The target was a SnoaL-like domain-containing protein.

Target sequence: MSKEARDRKTLDDIYAAFFAGDFEKWMSYWDENSVVREAKTLPYGGVHKGPEEIRVLAEKMGGLYSEFKIDFDGVFGDDDKLVALGTCICTGRATGKSASFSFAEAWVFNNDKVVEVTAIYGDTALMNSIL

Starting nanobody, numbered sequentially: QVQLVESGGGLVQAGGSLKVSCAASGRTVNSFVMAWFRQAPGKEREFVSGINSNGITRYADSVKGRFTISRDNTKNTVSLQMDSLKPEDTAVYYCAARKGFFLFGLPPEYIDYWGQGTQVTVSS

A model of the two together, with the target as the first chain:
């Protein structure tokens, strides 16, 4: 099985854990080398390194959104990087308002762990407006 | 619009077992994350366990393997079975409900509804 094929399976499992709301399983994919990059203008924007910072990030996102869905168009890439594309549909917990916007995440793996993920959203102004 | 009432607290010897339960009223909480927190004297309220609408669970490391959370959506209840109890488990146990299905975002400031608490005391 190629690295790309293994990475695609790992990514599928990560998204499945996320959509199941399975915090413990989702957290298991991050280690001390992991980096999450979130859009700077979001309340949790910037660079998050390692399991503890990523745990804080996850807790903050769970506090800000009551719902966060992704309707995927596909996952593209090779052994070096995978890019998931689709549409986010999310709801702000405080406002109860929902929004839909384009979505991309670029993923790099080492074995069964995430090295780096960069989240890219088509409309961060709209995202902030529902929080 | 949601009221949470805990029951089942009490005094138990170290090594014993106890079950606390929480009944929700005012509306169904089937789509909520249901959780248990606890607060010992002089300490901050801390997360113990949570369960989402899909039955997925989350546990604090200090209780993992000893405590089991469950929910009964037909009765609008959540329960915490506590086994192998230790004196350090002594606390007021609070039922909590939070909108949404994620087991992410369980710090106390993100909780929508709290119960009044039930005392659990574990003697040595």
């Amino acid at each position: 099985m190629s690295k790309e094929a293994r990475d695609r399976k790992t990514l599928d499992d990560i998204y499945a854990a996320f959509f199941a709301g399975d915090f413990e399983k989702w957290m298991s994919y991050w280690d001390e080398n992991s980096v999450v990059r979130e859009a700077k203008t979001l309340p949790y924007g910037g660079v998050h390194k390692g399991p503890e910072e990523i745990r804080v990030l996850a807790e903050k996102m769970g506090g800000l959104y009551s719902e966060f869905k992704i309707d995927f168009d596909g996952v593209f890439g090779d052994d070096d990087k995978l890019v998931a594309l689709g549409t986010c549909i999310c709801t702000g917990r405080a406002t109860g308002k929902s929004a839909s916007f384009s979505f991309a995440e670029a993923w790099v793996f080492n074995n069964d762990k995430v090295v780096e993920v960069t989240a890219i959203y088509g409309d961060t102004a709209l995202m902030n407006s529902i929080l | 619009q949601v009221q949470l009432v805990e029951s089942g607290g009490g005094l138990v010897q170290a090594g014993g077992s106890l079950k606390v339960s929480c009944a929700a009223s005012g509306r169904t909480v089937n789509s909520f994350v249901m959780a248990w927190f606890r607060q010992a004297p002089g300490k901050e309220r801390e997360f113990v366990s949570g369960i989402n609408s899909n039955g997925i669970t989350r546990y604090a490391d200090s209780v993992k393997g000893r405590f089991t959370i469950s929910r009964d959506n037909t009765k609008n209840t959540v329960s915490l079975q506590m086994d192998s109890l230790k004196p350090e488990d002594t606390a007021v146990y609070y039922c909590a409900a939070r909108k949404g299905f994620f087991l992410f975002g369980l710090p106390p400031e993100y909780i929508d509804y709290w119960g009044q608490g039930t005392q659990v005391t574990v003697s040595s």

All structures and changes in binding here were predicted by a computational model, not measured.

## Mutant 1: F102L, F104L, G105T

In the binder's CDR3, Phe102 lay against target Phe18 and Phe68, while Phe104 nestled among target Phe18, Gly21, Phe23, Trp26 and Ala58. The Gly105 backbone hydrogen-bonded to target Glu59. The mutant scored below the starting design, which remained the incumbent. It could not be placed reliably; perhaps leucines covered this aromatic surface less well.

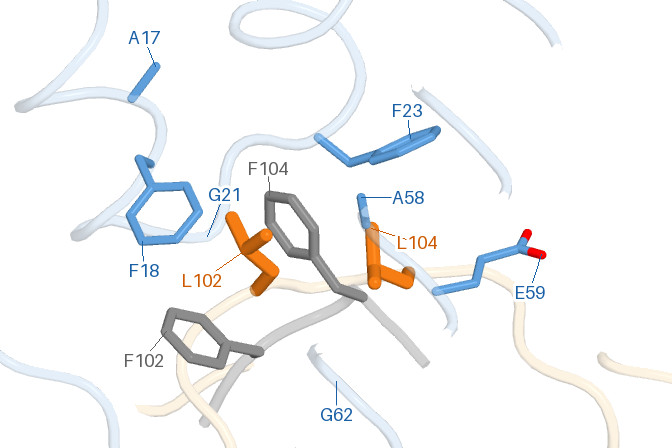
F104L and F102L near target Phe18 and Phe23, with old side chains gray, new ones orange and target residues blue. Only one of the repeated predictions is pictured each time, with dashes for its possible hydrogen bonds; some don't hold up in repeat predictions, and the text doesn't count them.

## Mutant 2: F102W, F104N

These edits enlarged the binder's ring beside target Phe68 and replaced the one beside target Trp26 with an amide. The modelled interaction got weaker. No trustworthy structure emerged, but asparagine would plausibly be a poor partner for a hydrophobic patch.

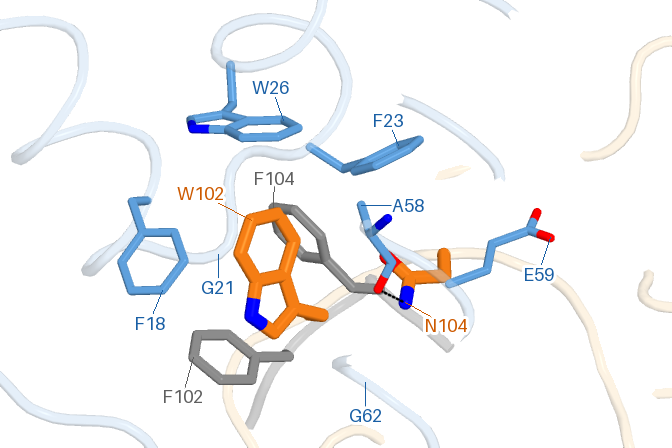
F102W and F104N beside target Phe18, Phe23 and Trp26.

## Mutant 3: R58I, Y59T, L106F

In CDR2, Arg58 rested on target Phe23 and formed a salt bridge with target Glu59. The backbones of binder Tyr59 and Leu106 hydrogen-bonded to target Glu24 and Glu59, respectively. This mutant ranked far worse. Its placement was uncertain, so removal of the salt bridge is only one possible cause.

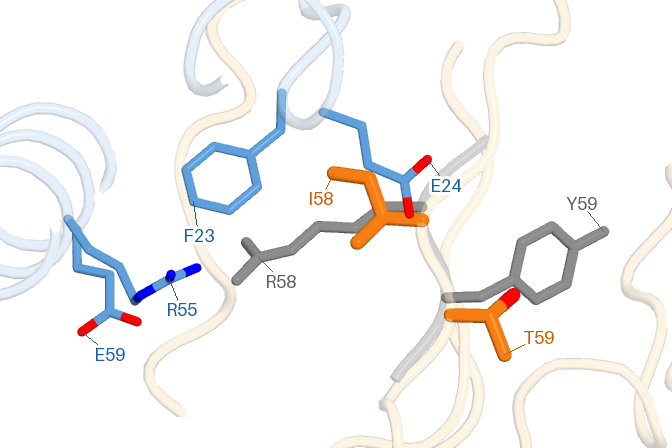
R58I and Y59T with target Phe23, Glu24, Arg55 and Glu59.

## Mutant 4: Y59K, F101M, D112E

Binder Tyr59 held target Glu24 through its backbone, Phe101 covered target Phe19, Ala20 and Gly21, and Asp112 grazed target Arg93. The mutant came out ahead in the prediction and became the incumbent.

Lys59 kept the backbone bond, Met101 touched only target Ala20, and framework Lys64 lost its salt bridge to target Glu24. The longer Glu112 formed a salt bridge with target Arg93, which may have outweighed those losses, although no edit was tested alone.

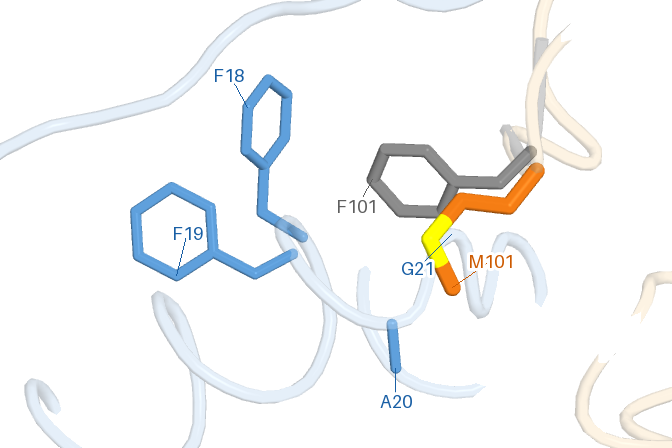
F101M against target Phe19, Ala20 and Gly21.

## Mutant 5: F102L, G105Q, L106W

Binder Phe102 contacted target Phe18 and Phe68, and the Gly105 and Leu106 backbones both engaged target Glu59. Replacing them gave a design far inferior by the score, with no dependable binding mode. Bulkier residues might have distorted the turn that presented those backbone groups.

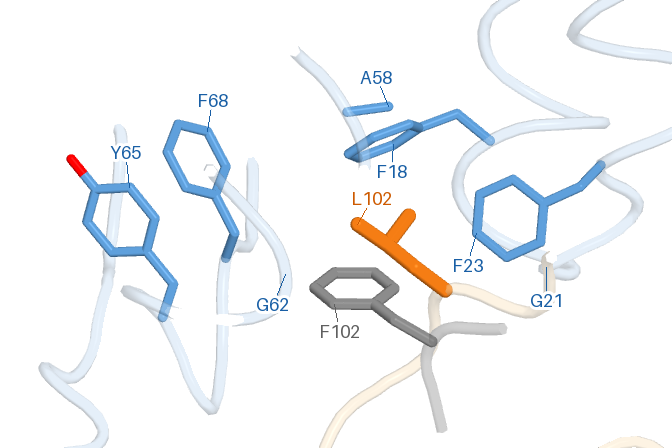
F102L near target Phe18, Tyr65 and Phe68.

## Mutant 6: R98K, L103F, F104P

Binder Arg98 leaned on target Arg93 despite their like charges, Leu103 shared a main-chain hydrogen bond with target Gly21, and Phe104 filled the aromatic patch. The mutant scored far below the incumbent. Its contacts could not be assigned, but proline would remove the aromatic ring and constrain the loop, probably a costly combination.

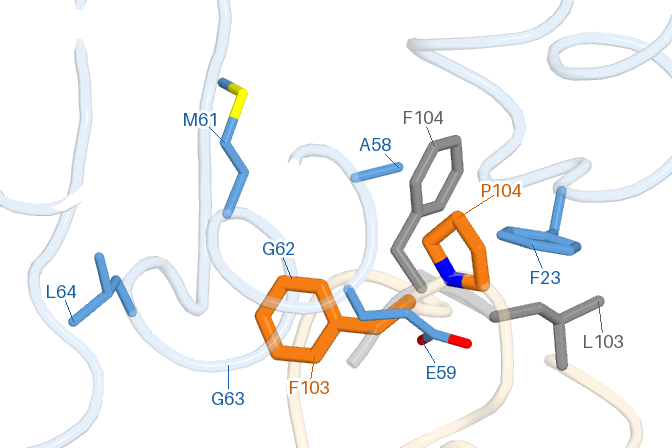
F104P and L103F, laid onto the earlier design's pose, near target Phe23, Ala58 and Glu59.

## Mutant 7: I56F, G100N

Ile56 in CDR2 sat against target Ala20 and Asp22, while Gly100 in CDR3 brushed target Ser66. The modelled interaction became much weaker, and the complex was poorly defined. Both edits added bulk, so crowding is a possible explanation.

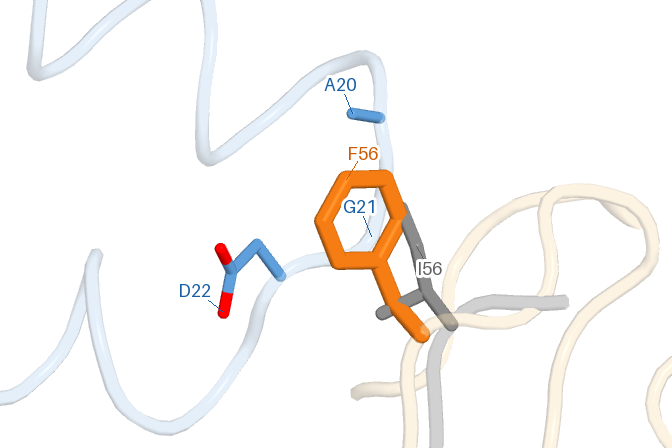
I56F beside target Ala20, Gly21 and Asp22.

## Mutant 8: K59Y, F102R, P107D

The binder's Lys59 backbone bonded to target Glu24, Phe102 met target Phe18 and Phe68, and Pro107 rested on target Glu59. The mutant ranked far better and took over as incumbent.

The restored Tyr59 kept the backbone bond, and binder Lys64 regained its salt bridge. Arg102 lay against target Gly21, and Asp107 sat near the like-charged target Glu59. Meanwhile, Met101 and Glu112 lost their contacts with target Ala20 and Arg93. These contacts do not readily explain so large a gain.

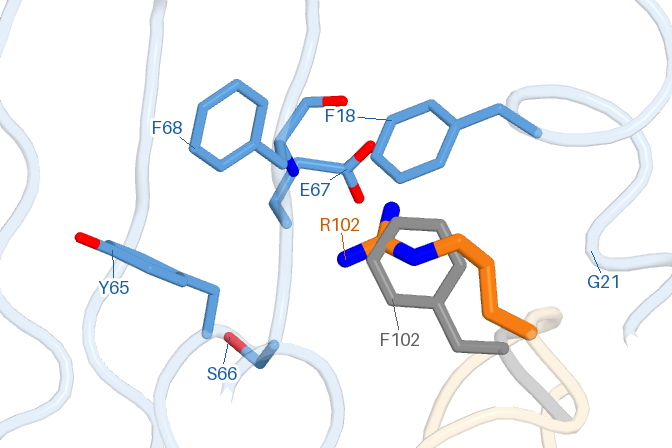
F102R among target Phe18, Gly21 and Phe68.

## Mutant 9: R102S, E112D

Binder Arg102 touched target Gly21, whereas Glu112 now had no consistent partner. Shortening both put the mutant far ahead in the prediction, and both edits were carried forward.

Ser102 only skimmed target Gly21 and Asp112 remained unengaged, but binder Phe104 gained contact with target Phe18. A small residue at 102 may have let the nearby ring settle, though its effect was not separated from that of E112D.

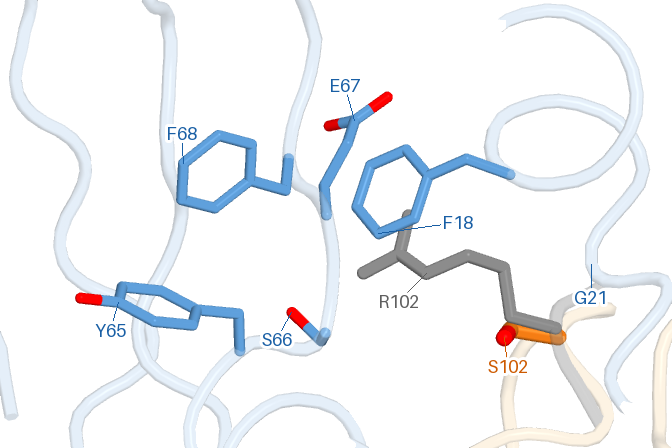
R102S with target Phe18, Gly21 and Phe68.

## Mutant 10: K99R, L106G

Binder Lys99 and Leu106 made backbone hydrogen bonds to target Arg93 and Glu59, respectively. The mutant fell far behind in the prediction.

Arg99 bonded to the backbone of target Arg93, bringing like charges together, and Gly106 scarcely reached target Glu59. The nanobody shifted, gaining bonds to target Ala20 and Gly62 but losing its Arg58 salt bridge and Tyr59 backbone bond. Glycine may have left the loop too flexible.

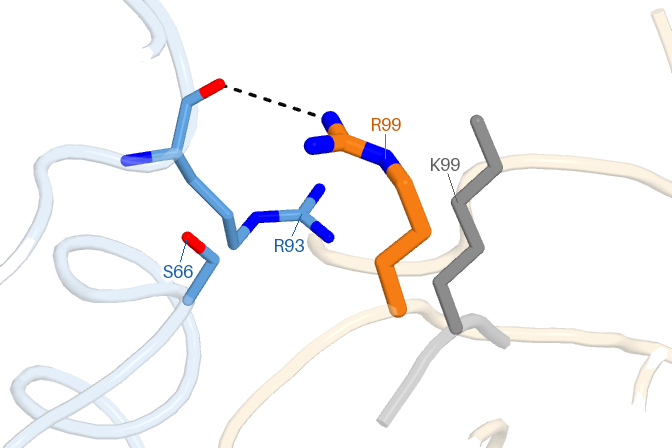
K99R near target Ser66 and Arg93.

## Mutant 11: F32M, L103F, D107R

Phe32 in CDR1 had no regular target contact, Leu103 was backbone-bonded to target Gly21, and Asp107 lay near target Glu59. This combination ranked far worse and gave no credible complex. Offering the target glutamate an opposite charge evidently did not suffice, and the responsible edit is unknown.

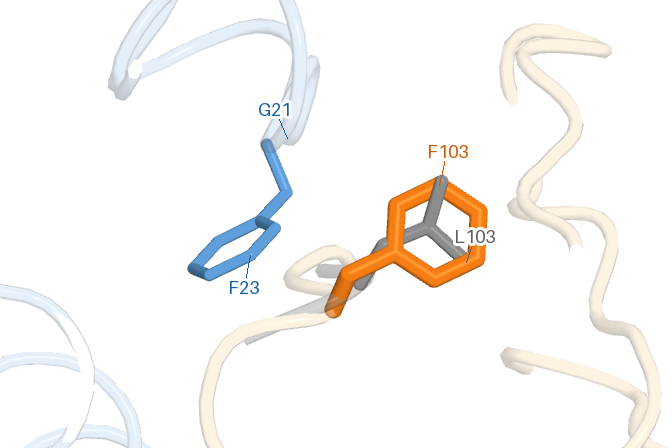
L103F beside target Gly21 and Phe23.

## Mutant 12: Y59L, S102N

Binder Tyr59 supplied its backbone bond to target Glu24, and Ser102 made glancing contact with target Gly21. The mutant scored below the incumbent. Leu59 preserved the bond and Asn102 grazed target Gly21 and Gly62, but binder Phe104 lost target Phe18. This again suggested that residue 102 influenced how the ring sat.

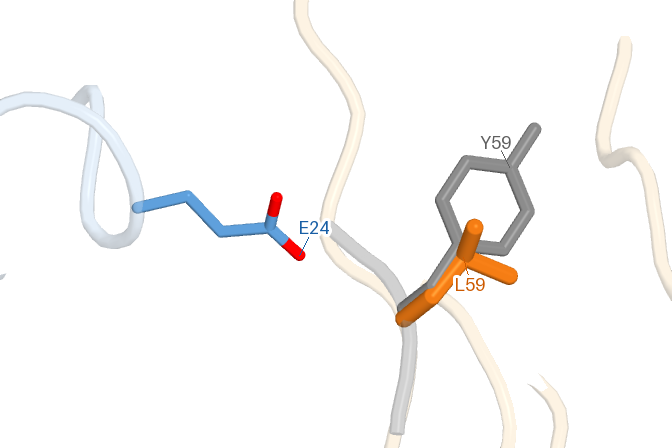
Y59L with target Glu24.

## Mutant 13: R58L, D107N

Binder Arg58 touched target Phe23 and paired with target Glu59, though close to target Arg55. Binder Asp107 faced that same glutamate. With both charges removed, the modelled interaction got weaker.

Leu58 retained the Phe23 contact, while Asn107 hardly met the glutamate. The salt bridge disappeared along with the backbone bonds from binder Tyr59, Gly105 and Leu106, suggesting that the arginine helped position both loops.

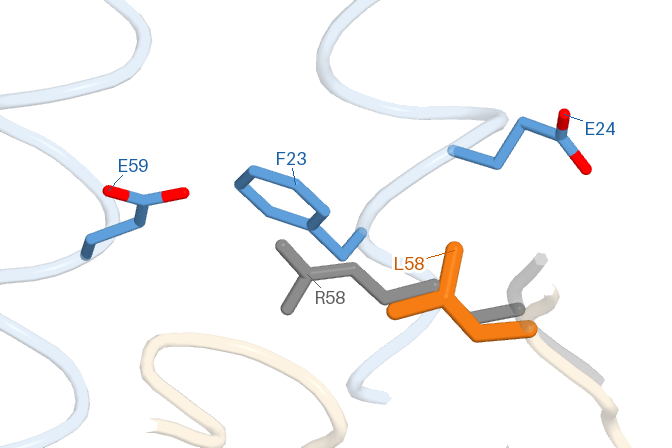
R58L near target Phe23, Glu24 and Glu59.

## Mutant 14: R98L, S102F, D107R

Binder Arg98 lay along target Arg93, Ser102 skimmed target Gly21, and Asp107 neighboured target Glu59. By the score, the mutant was far inferior.

Phe102 reached target Phe18, but Leu98 only brushed target Arg93 and Arg107 found no lasting partner. The nanobody moved, and despite new contacts with target Ala20 and Glu59, it lost its Tyr59 and Leu103 backbone bonds and the Arg58 contact with target Phe23. That displacement probably cost more than the added ring supplied.

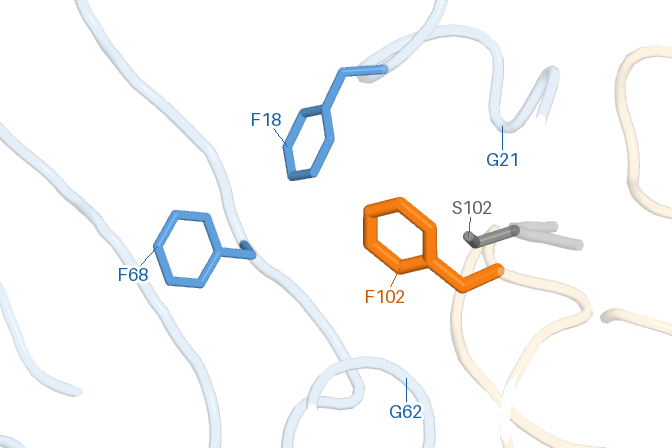
S102F among target Phe18, Gly21, Gly62 and Phe68.

## Mutant 15: Y59H, F104M

Binder Tyr59 bonded to target Glu24, and Phe104 spanned the aromatic patch. The mutant ranked far worse. His59 lost the bond, and Met104 kept target Phe23, Trp26 and Ala58 but not Phe18 or Gly21. A flexible chain apparently covered less than the ring, although either edit could have driven the decline.

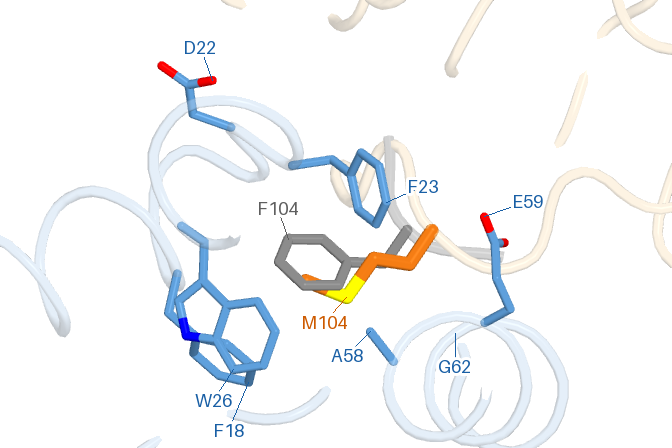
F104M against target Phe18, Phe23, Trp26 and Ala58.

## What the predictions favor

The best design was mutant 9, which ranked far better than the start and had a confidently predicted interface. Its net edits were F101M, F102S and P107D.

Final sequence: QVQLVESGGGLVQAGGSLKVSCAASGRTVNSFVMAWFRQAPGKEREFVSGINSNGITRYADSVKGRFTISRDNTKNTVSLQMDSLKPEDTAVYYCAARKGMSLFGLDPEYIDYWGQGTQVTVSS

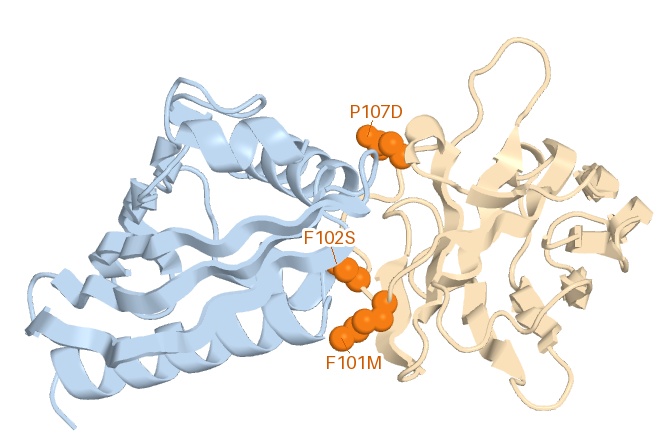
The final complex, with the target pale blue, the binder pale orange and side chains that differ from the start as orange spheres.

The predictions favor phenylalanine at binder position 104, seated among target Phe18, Gly21, Phe23, Trp26 and Ala58. They also favor Arg58 and Lys64 opposite target Glu59 and Glu24. Backbone hydrogen bonds from binder positions 59, 99, 103, 105 and 106 surround this core, so loop shape appears important, arguing for keeping Leu103, Gly105 and Leu106. Position 102 seems best kept small, while methionine at 101 and aspartate at 107 were at least tolerated.

Because edits always came in groups, these preferences remain inferences. On that evidence, avoid replacing the ring at 104, removing the charge at 58, adding bulk at 103, 105 or 106, or gaining a local contact at the expense of the backbone bonds.